# Editing a nanobody against ribosomal protein uL29

Our starting design was a nanobody that sat with all three CDR loops against a largely helical face of uL29, a large ribosomal subunit protein from the Terrabacteria group.

Target sequence: MALPKIEDARSLSDAELEQEILAAKRQLFDLRLQKATKRLEKPHQFKHLKHRIAQLMTVERERQLAKQKESTDTSQSDTPQSEQSDTPQSESDE

Starting nanobody: QVQLVESGGSLVQPGGSLRLSCAASGRTSGIQAMGWFRQAPGKEREFVAAINTIIYETNYADSAKGRFTLSRDNTKNTVYLQMNSLKPDDTAVYYCAAMLTVYNYDDESNYDYWGQGTQVTVSS

Backbone model:
């Protein structure tokens, strides 16, 4: 049984990644319903699906951070993360 | 609506190999699994193999294990069935099918869309 690799998620466009995350979350919901109705025959699918969602969301977060850096790099500065908020950061020389 | 198109069926000699393709088009974002069934003349359609399009989990019928490999490209719109060590008993029309909500892979009643089939003939 082959497990999905994060490299597969990195080949997706932004639109495809968004759709893949929604599809994975929908499948997780369907498995929860199957478990609640005692129809779930392959419980290992929960673990694999949660792992896949984590991979996809990691790539999404990387792209969000890259977009934040790109919007602040008009002055050619690197921008370290200094807060947990989603507020875009300006240049952060120390 | 989803459309499934199979290709790659051919005449081969026993011991040979074939690779079948199934391309999905249309509203493919809702597909959670894709698979292959086959129907030999005078027999009921039977499960061959299926893959979960999200987690890439595969399931094979006993008749396919060790000889057939199901894989999927990164676009998730195309699946491939690599068939090796083909036997005359593998002669059938092979159908691609897609499942919108994953249930048991080997139950054809769980599949929502079907292709028209591609003929595989294994004969000397």
């Amino acid at each position: 049984m082959a497990l999905p690799k994060i490299e597969d998620a990195r080949s997706l466009s932004d639109a495809e990644l968004e759709q893949e995350i929604l599809a994975a979350k929908r499948q997780l919901f369907d498995l929860r319903l199957q478990k609640a109705t005692k129809r779930l025959e392959k419980p290992h699918q929960f673990k694999h699906l949660k792992h896949r969602i984590a991979q996809l969301m990691t790539v999404e977060r990387e792209r969000q951070l890259a977009k934040q850096k790109e919007s602040t790099d008009t002055s050619q500065s690197d921008t370290p993360q200094s807060e947990q908020s989603d507020t875009p950061q300006s240049e952060s020389d120390e | 609506q989803v459309q499934l198109v199979e290709s790659g069926g051919s005449l081969v000699q026993p011991g040979g190999s074939l690779r079948l393709s199934c391309a999905a088009s249309g509203r493919t974002s809702g597909i959670q699994a894709m698979g292959w069934f086959r129907q030999a003349p005078g027999k009921e359609r039977e499960f061959v193999a299926a893959i979960n399009t999200i987690i890439y989990e595969t399931n094979y019928a006993d008749s396919a294990k060790g000889r057939f490999t199901l894989s999927r490209d990164n676009t998730k719109n195309t699946v491939y069935l690599q068939m090796n060590s083909l036997k005359p008993d593998d002669t059938a029309v092979y159908y691609c099918a897609a499942m919108l909500t994953v249930y048991n892979y080997d139950d054809e009643s769980n599949y929502d869309y079907w292709g028209q089939g591609t003929q595989v003939t294994v004969s000397s």

Every structure and outcome here was computed, so experiments might tell a different story. Numbering runs sequentially along each chain, without an antibody scheme.

CDR1 lay along the target's Arg26, Gln27 and Asp30. CDR2 set two isoleucines against the helices, while CDR3 reached across to the target's Gln34 and the loop around Glu41. A script made each edit on the best binder so far, which I'll call the template.

## Glutamate in place of Gly30, histidine in place of Ile54

Consider glutamate in place of Gly30 with histidine in place of Ile54, which together tended to worsen predicted binding. Gly30's backbone had hydrogen-bonded to the target's Arg26, and Ile54 had nestled among the target's Ala23, Ala24, Gln27 and Leu49. This design could not be placed reliably. Histidine may have been too polar for that greasy patch, though either edit could have been responsible.

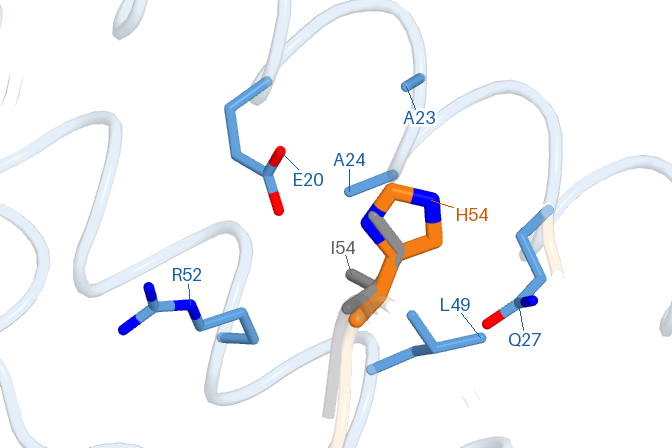
Histidine (orange) in place of Ile54 (gray), with target residues, including Ala23, Ala24, Gln27 and Leu49, in blue. Here and below, any dashes link polar atoms that lie close in one sampled model; the description keeps to bonds found in a majority of the models.

## Valine in place of Tyr56, tyrosine in place of Leu100

Valine in place of Tyr56 and tyrosine in place of Leu100 gave what was likely a poorer binder than the template, by prediction. Tyr56 had rested against the target's Pro4, and Leu100's backbone had bonded to the target's Arg26. No trustworthy pose emerged. Aromatic rings stack well on proline, so losing one may have contributed.

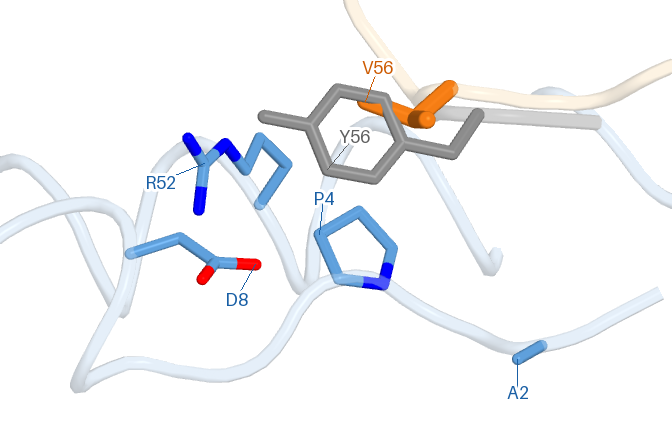
Valine in place of Tyr56, with the target's Pro4, Asp8 and Arg52.

## Tyrosine in place of both Gln32 and Asn52

For tyrosine in place of both Gln32 and Asn52, the model expected binding to fall sharply. Gln32 had leaned on the target's Gln27 and hydrogen-bonded to its Asp30, while Asn52 had bonded to that same Gln27. The new pose was uncertain; perhaps two bulky rings crowded a spot suited to slim amides.

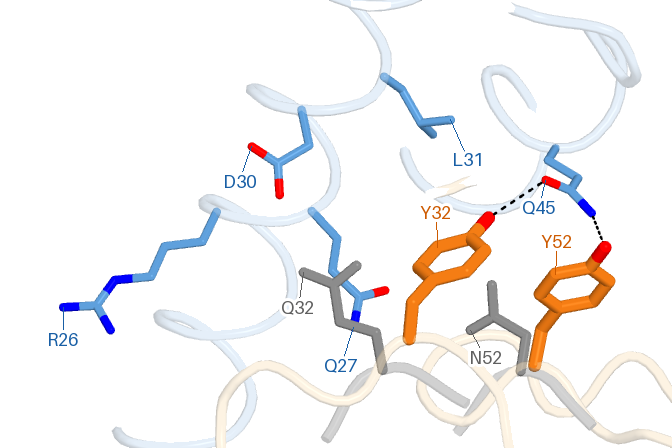
Tyrosines in place of Gln32 and Asn52, around the target's Gln27, Asp30 and Gln45.

## Tyrosine in place of Gly30, aspartate in place of Asn52

Take tyrosine in place of Gly30 with aspartate in place of Asn52, which greatly worsened predicted binding. The originals had bonded to the target's Arg26 and Gln27, respectively, and their replacements left no dependable pose. Aspartate keeps asparagine's shape but trades its hydrogen-bond donor for a charge. That may have mattered, although the two edits could not be separated.

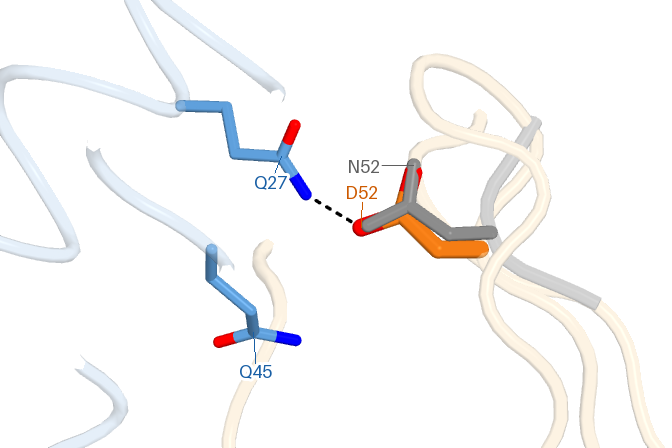
Aspartate in place of Asn52, with the target's Gln27 and Gln45.

## Serine in place of Asn52

Serine in place of Asn52, on its own: a far poorer predicted binder than the template. Where asparagine had bonded to the target's Gln27, serine left the model unsure how the proteins met. Being polar was apparently not enough, and I would infer that the amide's reach and geometry mattered.

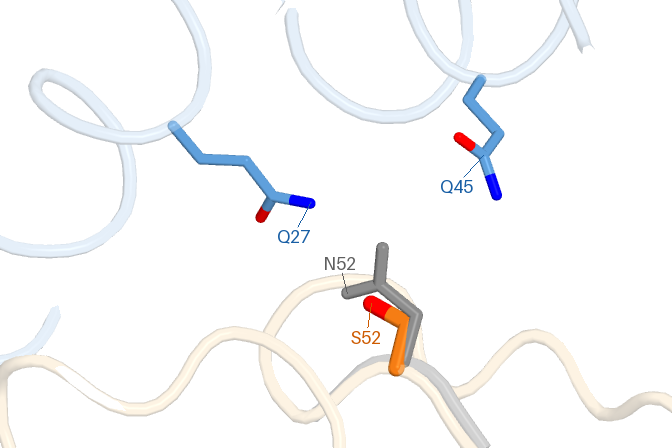
Serine in place of Asn52, with the target's Gln27 and Gln45.

## Leucine in place of Glu57

For leucine in place of Glu57, the model expected binding to hold. Glutamate had touched the target's Met1 and His44 and hydrogen-bonded to His44 and Gln45. Leucine instead lay against the target's Gln45 and His48, and the binder's Tyr105 also settled against Gln45. New packing plausibly offset the lost bonds. With no gain, the template kept its glutamate.

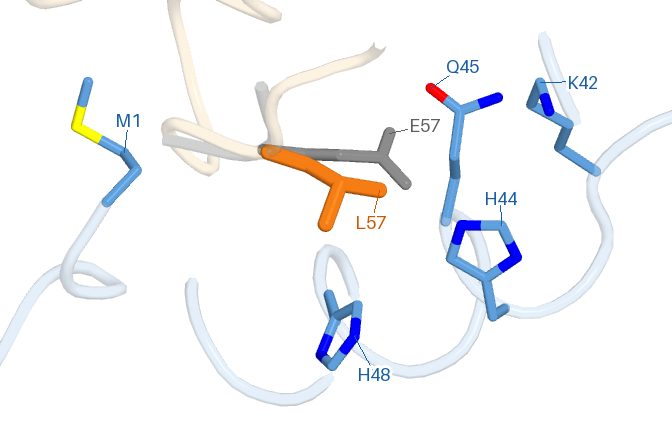
Leucine in place of Glu57, near the target's His44, Gln45 and His48.

## Phenylalanine in place of Thr53

Consider phenylalanine in place of Thr53, which tended to weaken predicted binding. This CDR2 threonine had only grazed the target's Glu20, yet the design had no convincing pose. The contacts did not explain why, though a large ring might have disturbed the loop.

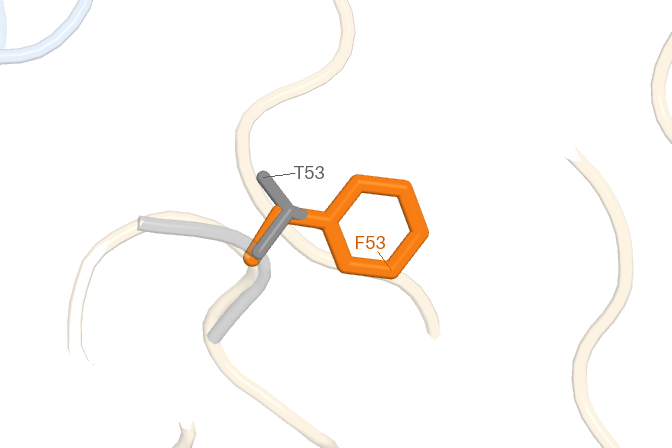
Phenylalanine in place of Thr53, with no target residue close enough to draw.

## Aspartate in place of both Ile54 and Leu100

Aspartate in place of both Ile54 and Leu100 made a much poorer predicted binder than the template. Ile54 had covered the target's patch around Ala23, Ala24 and Leu49, and Leu100 had offered its backbone to the target's Arg26. The design could not be positioned with confidence. Burying a charge against nonpolar groups is costly, which makes position 54 a suspect, but an unproven one.

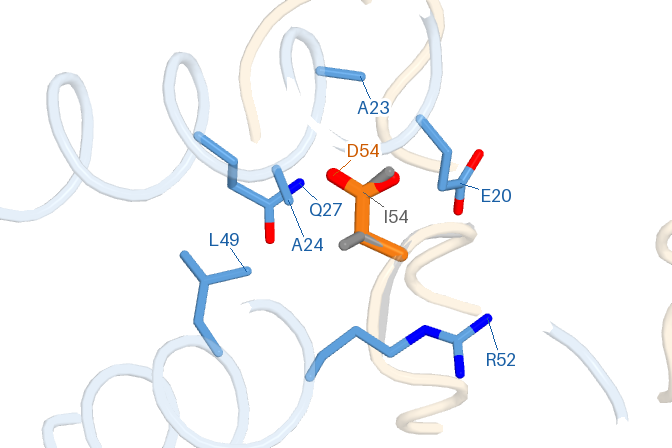
Aspartate in place of Ile54, laid onto the earlier design's pose, among the target's Ala23, Ala24, Gln27 and Leu49.

## Glycine in place of Ser29

For glycine in place of Ser29, the model expected little change in binding. Serine had brushed the target's Gln19 and Ala23, and glycine brushed only Ala23. There was apparently little to lose at this edge of CDR1, and the template stayed as it was.

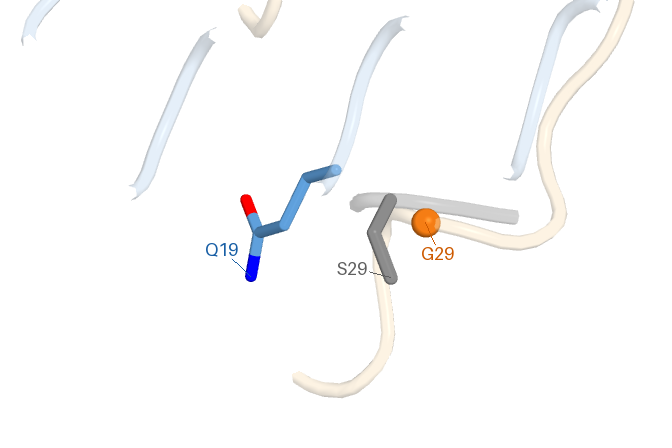
Glycine in place of Ser29, beside the target's Gln19.

## Phenylalanine in place of Val102

Now take phenylalanine in place of Val102, which tended to improve predicted binding. Valine had contributed a backbone hydrogen bond to the target's Gln34. Phenylalanine kept it, added one to the target's Asp30, and pressed against Gln27, Asp30, Leu31 and Gln45. The ring seemingly filled space that valine had left open.

Nearby, the binder's Gln32 switched its hydrogen bonding from the target's Asp30 to Gln27 and the backbone of Ala23. The binder's Thr101 and Tyr105 drew back from the target's Asp30 and Lys42, respectively. This design became the template.

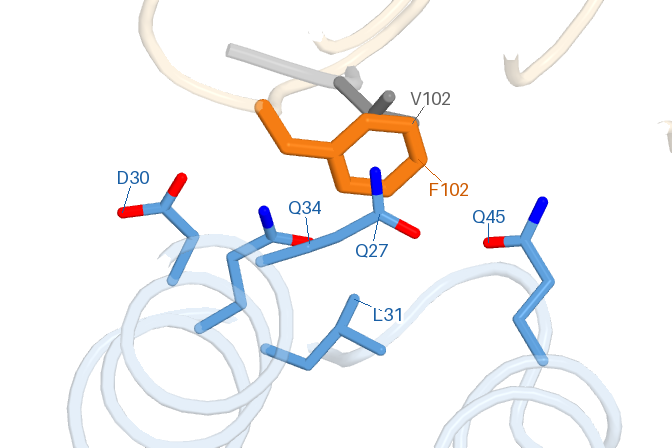
Phenylalanine in place of Val102, among the target's Gln27, Asp30, Leu31, Gln34 and Gln45.

## Isoleucine in place of Tyr56

Isoleucine in place of Tyr56: likely a poorer binder than the template, as modelled. Both side chains touched the target's Pro4, so the contacts alone did not account for the drop. A flat ring may simply have covered proline better than a branched chain could.

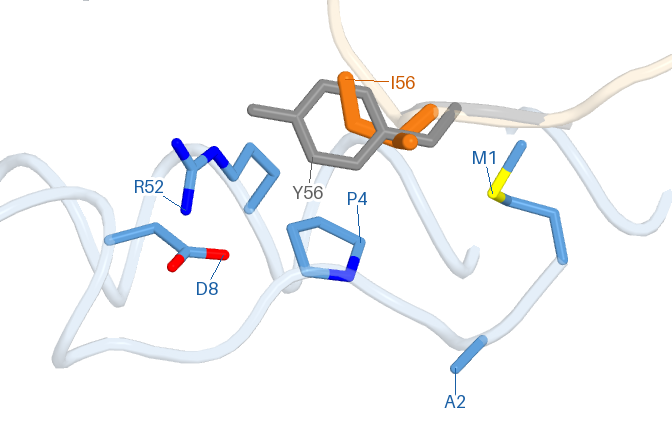
Isoleucine in place of Tyr56, near the target's Pro4, Asp8 and Arg52.

## Tryptophan in place of Gly30, glutamate in place of Tyr105

For tryptophan in place of Gly30 with glutamate in place of Tyr105, the model expected binding to rise. Gly30 had by now only skimmed the target's Arg26; tryptophan lay against it, as aromatic rings often do with arginine. Glu105 exchanged tyrosine's hydrogen bond to the target's Gln45 for a salt bridge with its Lys42. The binder's Ser29 also gained a backbone bond to Arg26. Neither edit could be credited alone, and both entered the template.

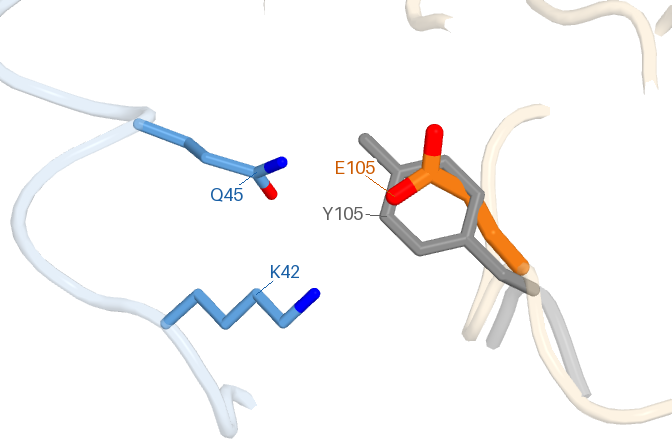
Glutamate in place of Tyr105, with the target's Lys42 and Gln45.

## Asparagine in place of Thr101

Consider asparagine in place of Thr101, which tended to leave predicted binding alone. Either residue made only glancing contact with the target's Asp30. Elsewhere, the binder's Trp30, Lys76 and Tyr103 gained contacts with the target's Arg26, Glu20 and Arg39, respectively, without a net benefit. Threonine stayed.

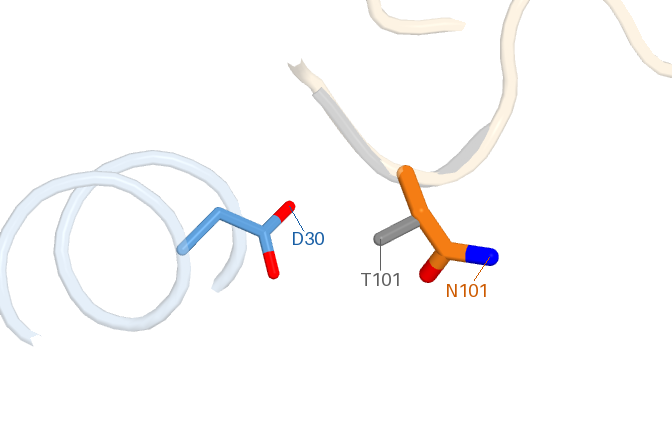
Asparagine in place of Thr101, beside the target's Asp30.

## Proline in place of Ile55, leucine in place of Tyr103

Proline in place of Ile55 and leucine in place of Tyr103 gave a far poorer predicted binder than the template. Ile55 had fitted against the target's Gln45, His48 and Leu49, and Tyr103 against its Gln34. No credible pose remained. Proline could have bent CDR2, or the missing ring could have loosened CDR3.

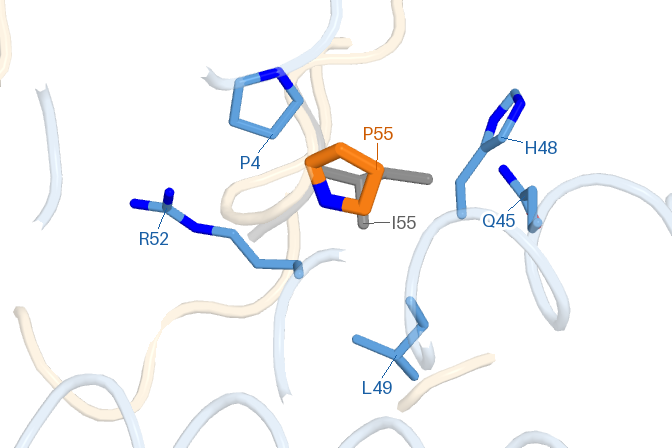
Proline in place of Ile55, laid onto the earlier design's pose, near the target's Gln45, His48 and Leu49.

## Leucine in place of Asn52

For leucine in place of Asn52, the model expected binding to fall. Leucine touched the target's Gln45, and the binder's Glu105 gained a hydrogen bond there, but the bond from position 52 to the target's Gln27 was gone. Similar size apparently could not substitute for the amide.

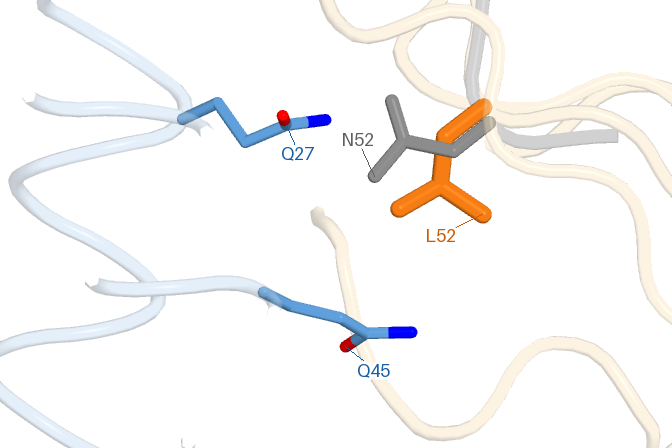
Leucine in place of Asn52, with the target's Gln27 and Gln45.

## Leucine in place of Phe102

Take leucine in place of Phe102, which tended to worsen predicted binding. It retained contact with the target's Gln27 and the backbone bond to Gln34, but lost Leu31, Gln45 and the bond to Asp30. The binder's Asn104 also released the target's Glu41, although Lys76 paired with Glu20. Like valine, leucine seemed too small to span the site.

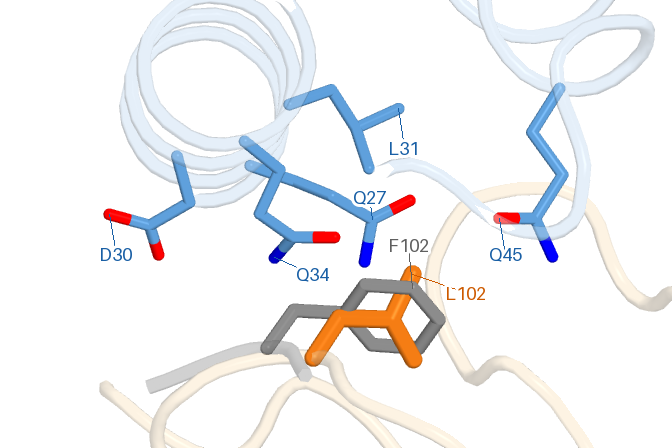
Leucine in place of Phe102, among the target's Gln27, Leu31, Gln34 and Gln45.

## Tryptophan in place of Tyr56

Tryptophan in place of Tyr56: likely a better binder than the template, the model suggested. It kept tyrosine's contact with the target's Pro4 and extended to Asp8, while the binder's framework Lys76 formed a salt bridge with the target's Glu20. Given the isoleucine result, broad aromatic surface seemed to suit this position. The edit was kept.

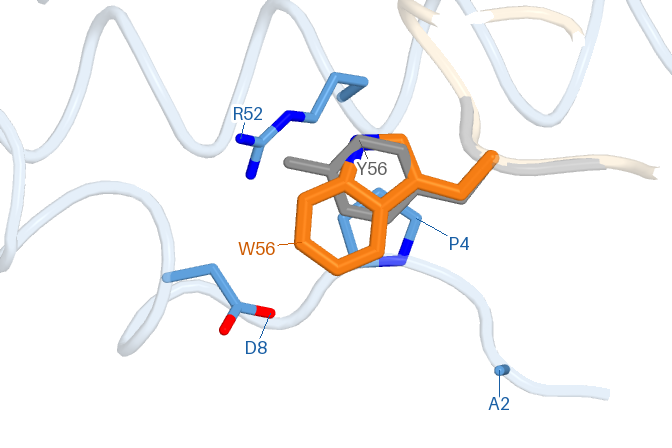
Tryptophan in place of Tyr56, near the target's Pro4, Asp8 and Arg52.

## What this target wants

That last design was the best overall, carrying Trp30, Trp56, Phe102 and Glu105. Its predicted binding was far better than the starting design's, with moderate confidence in the interface.

Final nanobody: QVQLVESGGSLVQPGGSLRLSCAASGRTSWIQAMGWFRQAPGKEREFVAAINTIIWETNYADSAKGRFTLSRDNTKNTVYLQMNSLKPDDTAVYYCAAMLTFYNEDDESNYDYWGQGTQVTVSS

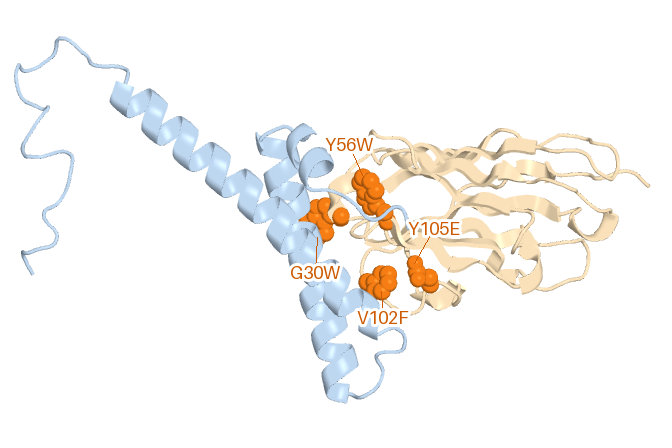
The final complex, with the target pale blue, the binder pale orange and the changed side chains as orange spheres.

The predictions favored large aromatics on the binder: phenylalanine at 102, spanning the target's Gln27, Leu31 and Gln45, and tryptophan at 56, over its Pro4 and Asp8. Tryptophan at 30, against the target's Arg26, was favored jointly with glutamate at 105, though the latter's salt bridge was not evident in the final model.

They also favored keeping the binder's Asn52, which joined Gln32 in hydrogen-bonding to the target's Gln27. The binder's Ile54 and Ile55 supplied nonpolar packing around the target's Leu49, and Tyr103 covered its Gln34, although these and Gln32 were only changed in paired edits. Binder positions 29, 57 and 101 each tolerated the one substitution tried.

What the predictions advised against was replacing Asn52, putting aliphatic side chains at 56 or 102, adding a bulky ring at 53 and, more tentatively, placing polar groups at 54 or proline at 55.